Interviewer: What surface does the binder cover?

Designer: A helix and the loop after it, plus part of another helix and a nearby strand's end, on a polymerase beta nucleotidyltransferase domain-containing protein from Bacteria division WOR-3. The structures are predictions, and every verdict on binding likewise comes from computation rather than measurement.

Interviewer: The target is MNLNETKQCLQNYFGTKTEILAAYLFGSACKGRMRKNSDIDIAVLIDADRGKKHLRYRIEISTDLSDLLKRRIDLVILNYSNLLIRAQVFETGLLVYERCSRSRALFQAASMSQYYDYKRYFQFHADILSSKIKEIGLG

The starting binder, a nanobody, is QVQLVESGGGLVQAGGSLRLSCAASGFTVSTTSIAWYRQAPGKEREWVAAIYATRNYKKYADSVKGRFTISRDNAKNTVYLQMNSLKPEDTAVYYCYVGLGSEYWGQGTQVTVSA

Modelled complex:
Amino acid sequence: MNLNETKQCLQNYFGTKTEILAAYLFGSACKGRMRKNSDIDIAVLIDADRGKKHLRYRIEISTDLSDLLKRRIDLVILNYSNLLIRAQVFETGLLVYERCSRSRALFQAASMSQYYDYKRYFQFHADILSSKIKEIGLG
Amino acid sequence: QVQLVESGGGLVQAGGSLRLSCAASGFTVSTTSIAWYRQAPGKEREWVAAIYATRNYKKYADSVKGRFTISRDNAKNTVYLQMNSLKPEDTAVYYCYVGLGSEYWGQGTQVTVSA
């Protein structure tokens, strides 16, 4: 199944689920490098807080998609993912389904704002450490 | 213009059967995944079954698995929900649904299962 067929299948699947606001392909699958045995990385944004039960929902969706696509599916729910995964998806992922662009855009903006604040803080401290290492001349 | 029209609901005794129809216009059911939802009085709308364009894959909620069968007739552009061994807890308004850039719902068809 090629990239276009995969996108169509995902669009049709998510089009039966009212709680799905947006879905993305990311990783190697979105770059057209889907090998026969490689996982397909999929991220979803949902409109309901599943609380402590989101693992069951993740397993349900990944099982359905694995049956439809005949491939192993690695599903991430963006609502419960860390900022690094969110940034990877938003910066390099392919949006394949969207039910509500406003909700997606707001979530994305909030996530990326927090990510850039975190990245700025980390880079500042990493630069200080790197400068100390170069000054000491470890070696 | 996307439209969905449900029909086939009614009053039936427990253990009985009904077949619901979802007539579609503005899109082709053969290339579109369609779901049935239901809403009992005082409850939230719940997913019941879906038929997927890919591989004609079918999926059912645990509460109806083995009793309900979803199918489609491409010539009539219609999706069906065959409901067997009906129980009073199946009483609800049944809606078909498709997400094609927007949410599209039918007006619903009432199913009432008497004890």

Numbering runs sequentially along each chain. How do they meet?

Designer: The binder's CDR1 touches target N12, while CDR2 reaches target Y13, T16 and the helix carrying D64, D67 and L68. CDR3 meets target G15, T16, T18 and R99, and the binder's framework Y37 and W105 rest against target T18. Each trial makes swaps in the incumbent, the best binder so far.

Interviewer: Trial 1 is T31->S/Y57->F. How does it fare?

Designer: It scores about level with the start, which remains the incumbent. CDR1 position 31 only grazes target N12 either way. In CDR2, phenylalanine loses tyrosine's hydrogen bond to target D67 but still packs against D67 and L68, suggesting the ring matters more than its hydroxyl. Binder S33 also loses its backbone hydrogen bond to target N12.

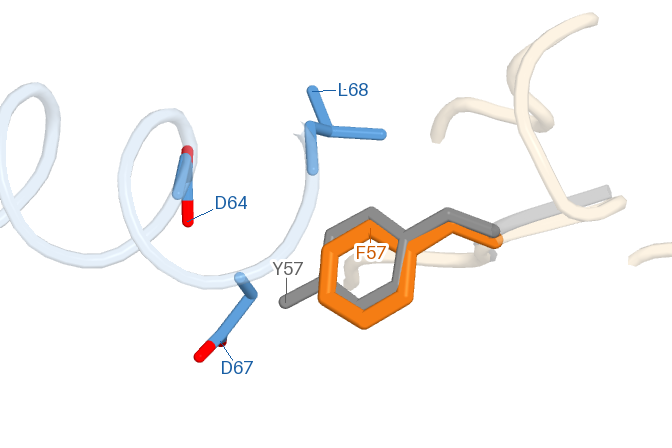
Y57->F beside target D64, D67 and L68, with the old side chain gray, the new one orange and target residues blue. Throughout, dashed lines are the polar contacts of just the one model drawn; a bond that most other predictions lack is treated as absent in the text.

Interviewer: Trial 2 is T32->N/S33->A/V98->L.

Designer: The calculation favors it, and all three swaps carry forward. In CDR1, alanine gives up serine's side-chain hydrogen bond to target N12 but keeps the backbone bond and packing. Positions 32 and 98 still just brush target N12 and G15, respectively. Binder Y52 gains a hydrogen bond to target T16, which may help, but no single swap can take the credit.

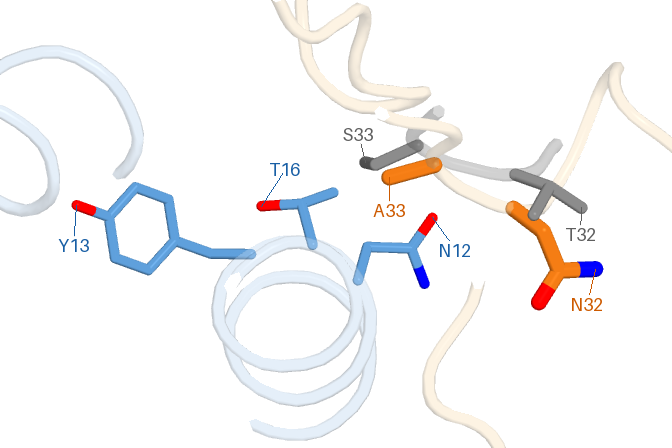
S33->A and T32->N near target N12, Y13 and T16.

Interviewer: What about trial 3, A50->H/E103->D?

Designer: It scores far below the incumbent, with no reliable pose from which to read new contacts. Binder A50, in CDR2, packs against target T16, where histidine may be too bulky. Binder E103, in CDR3, forms a salt bridge with target R99, which the shorter aspartate might struggle to reach.

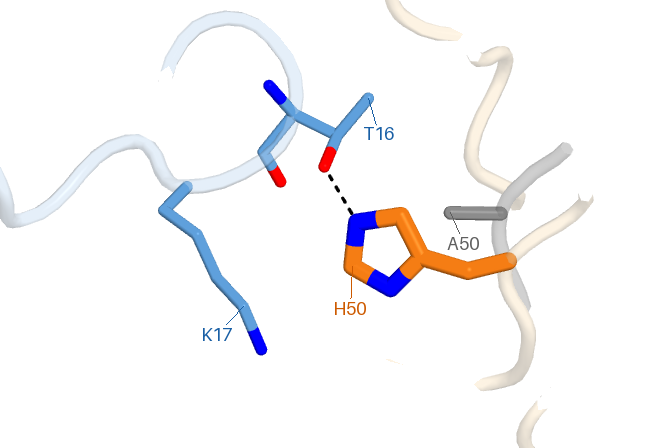
A50->H beside target T16 and K17.

Interviewer: Trial 4 tries T54->A/Y97->W.

Designer: That is predicted to weaken binding greatly, leaving the placement uncertain. Alanine offers less surface than binder T54, in CDR2, for touching target C9. Binder Y97, in CDR3, lies against target T16 and T18, and tryptophan's wider ring may not fit there.

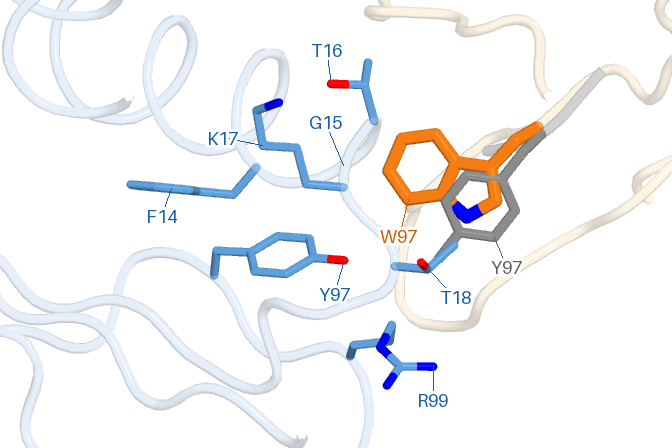
Y97->W overlaid on the incumbent's pose, near target G15, T16, T18 and R99.

Interviewer: And trial 5, A33->Y/A50->K?

Designer: The calculation strongly disfavors it and finds no dependable arrangement. These binder alanines sit directly against target N12 and T16, respectively. I infer that a ring or a long charged chain crowds the helix, though either swap could be responsible.

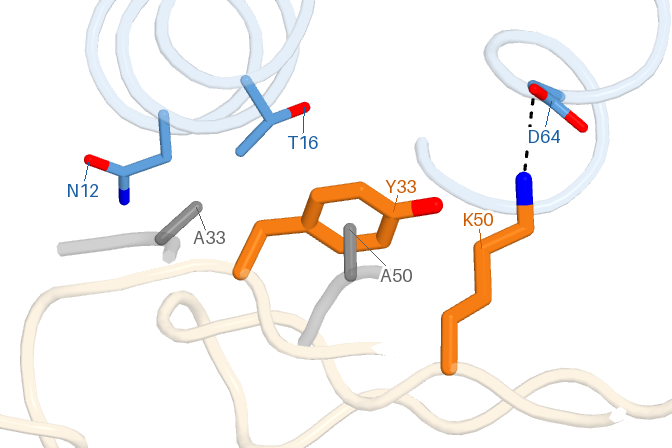
A33->Y and A50->K with target N12, T16 and D64.

Interviewer: Trial 6 pairs A33->L/Y97->L.

Designer: It is predicted to destabilize the complex severely, and no trustworthy pose emerges. Leucine may be too large where alanine nestles against target N12, yet a poor substitute for the flat ring on target T16 and T18.

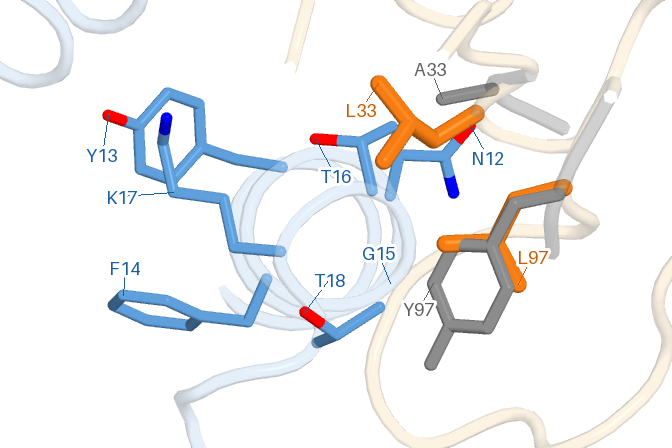
Y97->L and A33->L overlaid on the incumbent's pose, near target N12, T16 and T18.

Interviewer: Where does trial 7, A33->S/Y57->F, land?

Designer: About even with the incumbent, which stays. Serine packs on target N12, bonding to it through its side chain instead of its backbone. Phenylalanine again keeps the packing on target D67 and L68 without the hydrogen bond, and binder D62 gains a salt bridge to target R56. Both small residues seem acceptable at 33.

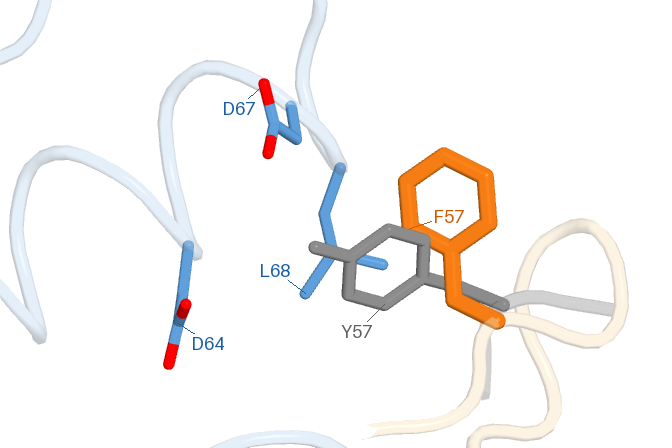
Y57->F against target D64, D67 and L68.

Interviewer: Trial 8 is Y52->S/S102->A.

Designer: This scores far lower, without a credible pose. Binder Y52, in CDR2, spans target N12, Y13, T16 and L68 and hydrogen-bonds to T16, coverage that serine is too small to supply. Since binder S102, in CDR3, has no lasting contact, losing the tyrosine is the likelier cause.

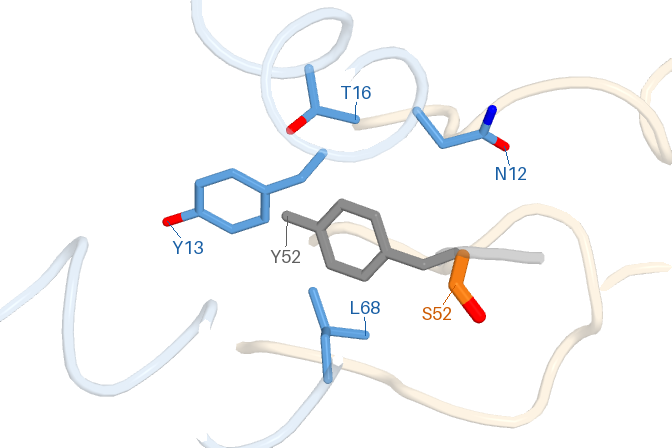
Y52->S overlaid on the incumbent's pose, with target N12, Y13, T16 and L68.

Interviewer: How about trial 9, Y57->W/L98->H?

Designer: It is predicted to strengthen binding and becomes the incumbent. Tryptophan drops the contacts with target D67 but packs on Y13, D64 and L68, so its broader ring plausibly bridges the two helices. Histidine, like leucine, only skims target G15. Binder R55 trades packing on target K70 for a hydrogen bond to the D67 backbone, binder K59 loses packing on target D64, and binder L100 now touches target Q11 and Y97. The contacts point toward tryptophan, but its effect isn't isolated.

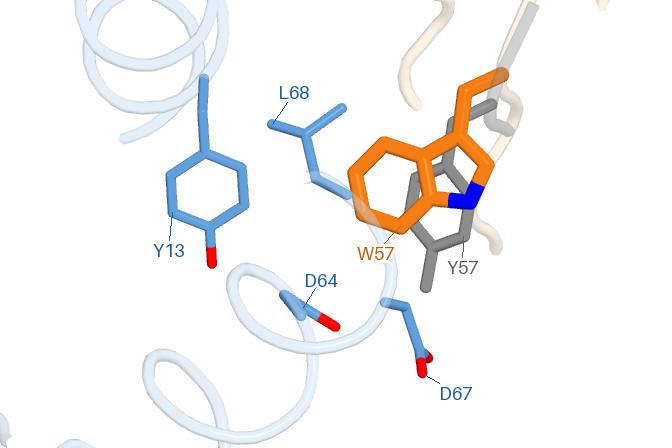
Y57->W among target Y13, D64, D67 and L68.

Interviewer: Trial 10 brings A33->L/Y97->M.

Designer: It is heavily disfavored by the calculation, and the binder's position is unresolved. Leucine may again crowd target N12, while flexible methionine lacks tyrosine's rigid face for target T16 and T18.

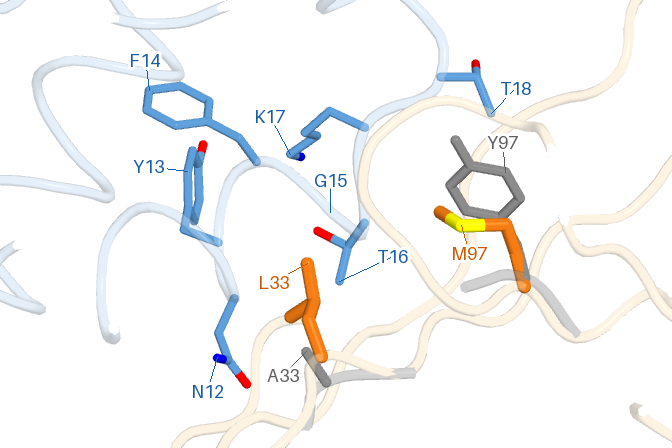
Y97->M and A33->L overlaid on the incumbent's pose, near target N12, T16 and T18.

Interviewer: What does trial 11, G99->L/L100->V, do?

Designer: It falls far below the incumbent, with no convincing pose. In CDR3, binder G99 makes backbone hydrogen bonds to target G15 and Y97, and binder L100 packs on target Q11 and Y97. Leucine's branched shape might disturb those bonds, or valine might shorten the loop's reach; the pair can't tell us which.

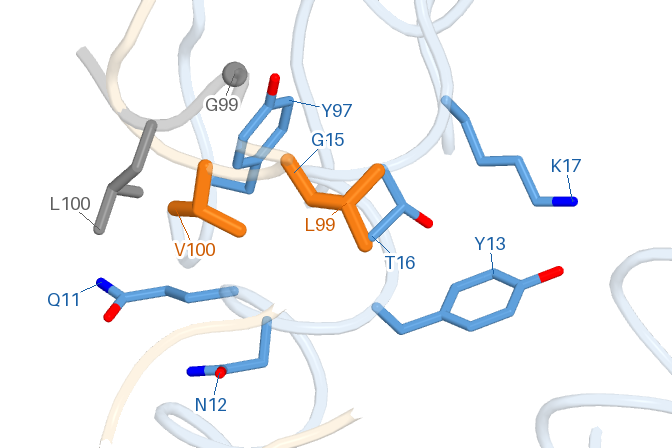
G99->L and L100->V overlaid on the incumbent's pose, near target Q11, G15 and Y97.

Interviewer: Trial 12 is Y52->L/E103->G.

Designer: Predicted binding weakens sharply, and the docking is uncertain. Leucine has neither tyrosine's ring for target N12, Y13 and T16 nor its hydroxyl for bonding to T16. Glycine removes the charge behind the incumbent's salt bridges to target R50 and R99. Either loss could be costly.

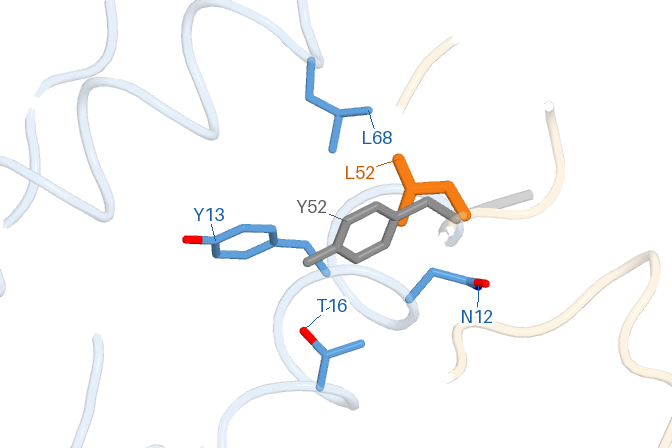
Y52->L overlaid on the incumbent's pose, with target N12, Y13, T16 and L68.

Interviewer: And trial 13, K59->Y/L100->F?

Designer: The calculation disfavors it by a wide margin and settles on no pose. Binder K59, in CDR2, forms a salt bridge with target D64 that neutral tyrosine cannot replace. Phenylalanine may also fit less well than leucine against target Q11 and Y97.

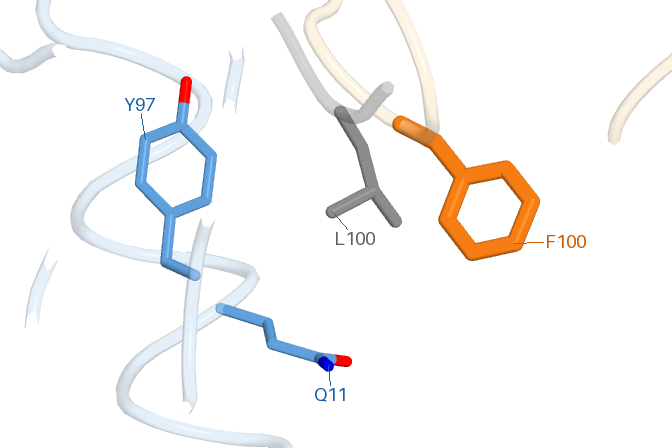
L100->F overlaid on the incumbent's pose, beside target Q11 and Y97.

Interviewer: Trial 14 combines Y52->V/K59->M/Y97->M.

Designer: Together they are predicted to destabilize the complex badly, yielding no reliable structure. Both binder rings on target T16 go, along with the charge that pairs with target D64. Hydrophobic character alone probably can't replace those shapes and polar groups.

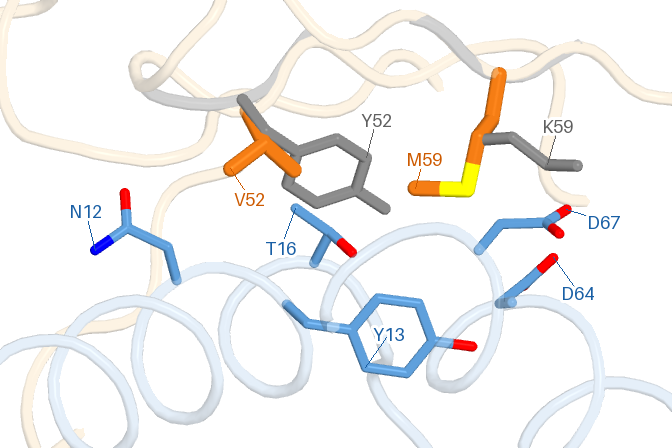
Y52->V and K59->M overlaid on the incumbent's pose, near target Y13, T16 and D64.

Interviewer: What happens in trial 15, A53->P/G99->F?

Designer: It scores above the incumbent and takes its place. In CDR2, proline packs against target N12, which alanine hardly reached, and may stiffen the loop. Phenylalanine gives up glycine's backbone bonds but packs on target G15, Y97 and R99, so a flat ring seems to suit this spot. Binder L100 loses its packing, while binder R55 regains target K70 and binder W57 packs on and hydrogen-bonds to target D67. The two swaps' contributions can't be separated.

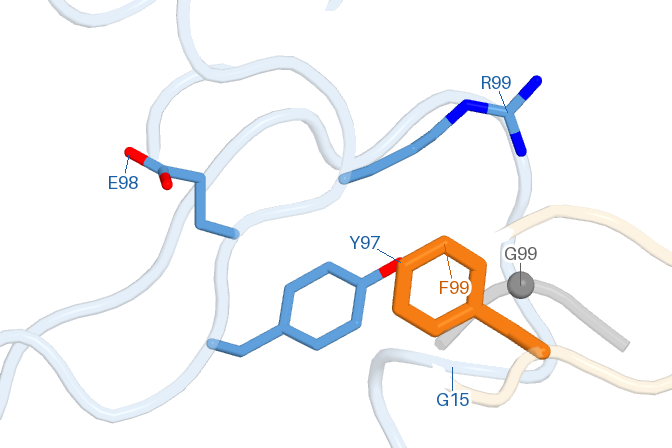
G99->F beside target G15, Y97, E98 and R99.

Interviewer: Trial 16 is Y52->S/Y97->F.

Designer: It is strongly disfavored by the calculation, with no dependable pose. Serine again removes the ring over target N12, Y13 and T16. Phenylalanine keeps a ring for target T16 and T18 but cannot make binder Y97's hydrogen bond to target R99. Because Y52->S also features in an earlier steep drop, that hydroxyl's value stays unclear.

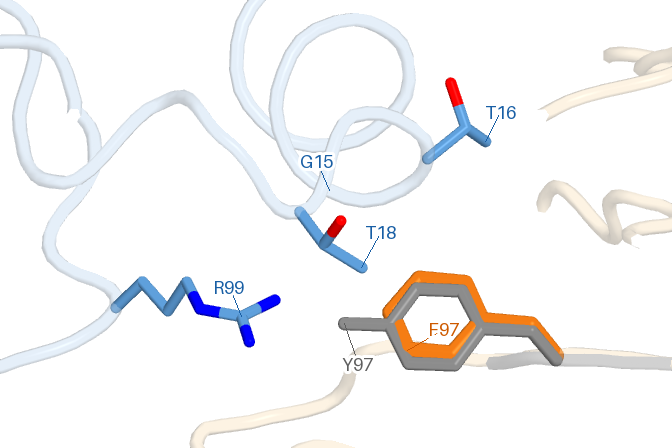
Y97->F overlaid on the incumbent's pose, with target G15, T16, T18 and R99.

Interviewer: How does trial 17, T31->V/T54->V/Y97->N, compare?

Designer: It scores much lower, and its placement is unreliable. Binder T31 merely grazes target N12, and valine resembles the threonine at 54 that packs on target C9 and L68. My main suspect is therefore asparagine, probably too short to cover target T16 and T18 and reach R99.

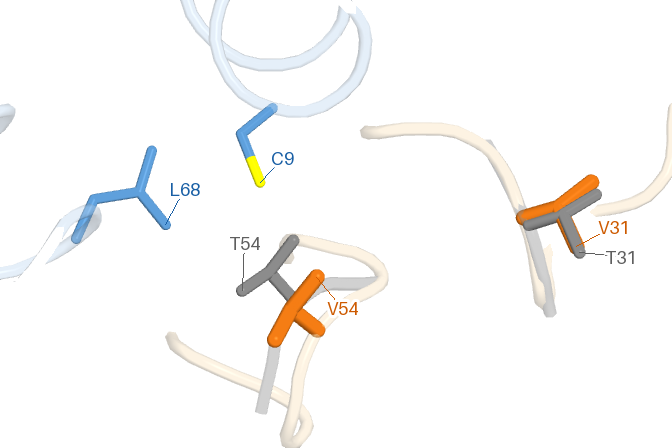
T54->V and T31->V overlaid on the incumbent's pose, with target C9 and L68.

Interviewer: Trial 18 is T54->M/K59->L/Y97->L.

Designer: It is predicted to weaken binding drastically, with no trustworthy pose. Methionine may fit poorly between target C9 and L68. The leucines remove the charge facing target D64 and the ring lying on target T16 and T18, so several causes are possible.

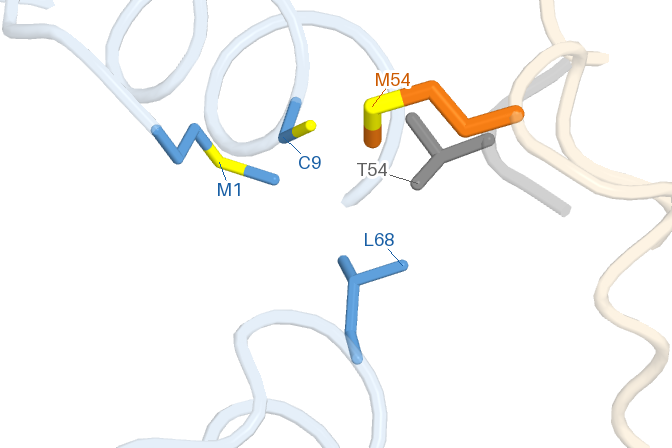
T54->M overlaid on the incumbent's pose, near target M1, C9 and L68.

Interviewer: Which design comes out best overall?

Designer: The one from trial 15, carrying T32->N/S33->A/A53->P/Y57->W/V98->H/G99->F. It scores far above the start, and its interface is predicted with confidence.

Its sequence is QVQLVESGGGLVQAGGSLRLSCAASGFTVSTNAIAWYRQAPGKEREWVAAIYPTRNWKKYADSVKGRFTISRDNAKNTVYLQMNSLKPEDTAVYYCYHFLGSEYWGQGTQVTVSA

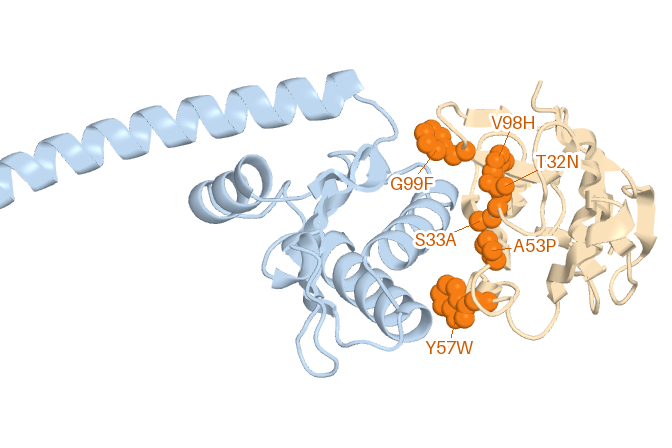
The whole final complex, target pale blue and binder pale orange, with side chains that differ from the start as orange spheres.

Interviewer: So what does this target want from a binder?

Designer: The predictions favor aromatic rings around small residues. On the binder, that means tyrosine at 52 over target N12, Y13 and T16, tyrosine at 97 on target T16 and T18, tryptophan at 57 between the helices, and phenylalanine at 99 against target G15, Y97 and R99. They favor alanine or serine at binder 33, alanine at 50, proline at 53 and threonine at 54.

The favored design also keeps binder K59 and E103 opposite target D64 and R99, binder R55 bonded to the backbone of target D67 and L68, and framework Y37 and W105 on target T18.

The calculation disfavors designs that put bulk at binder 33 or 50, replace the tyrosine at 52 or 97, or remove the charge at 59 or 103. Those swaps always come with others, so each individual preference remains an inference.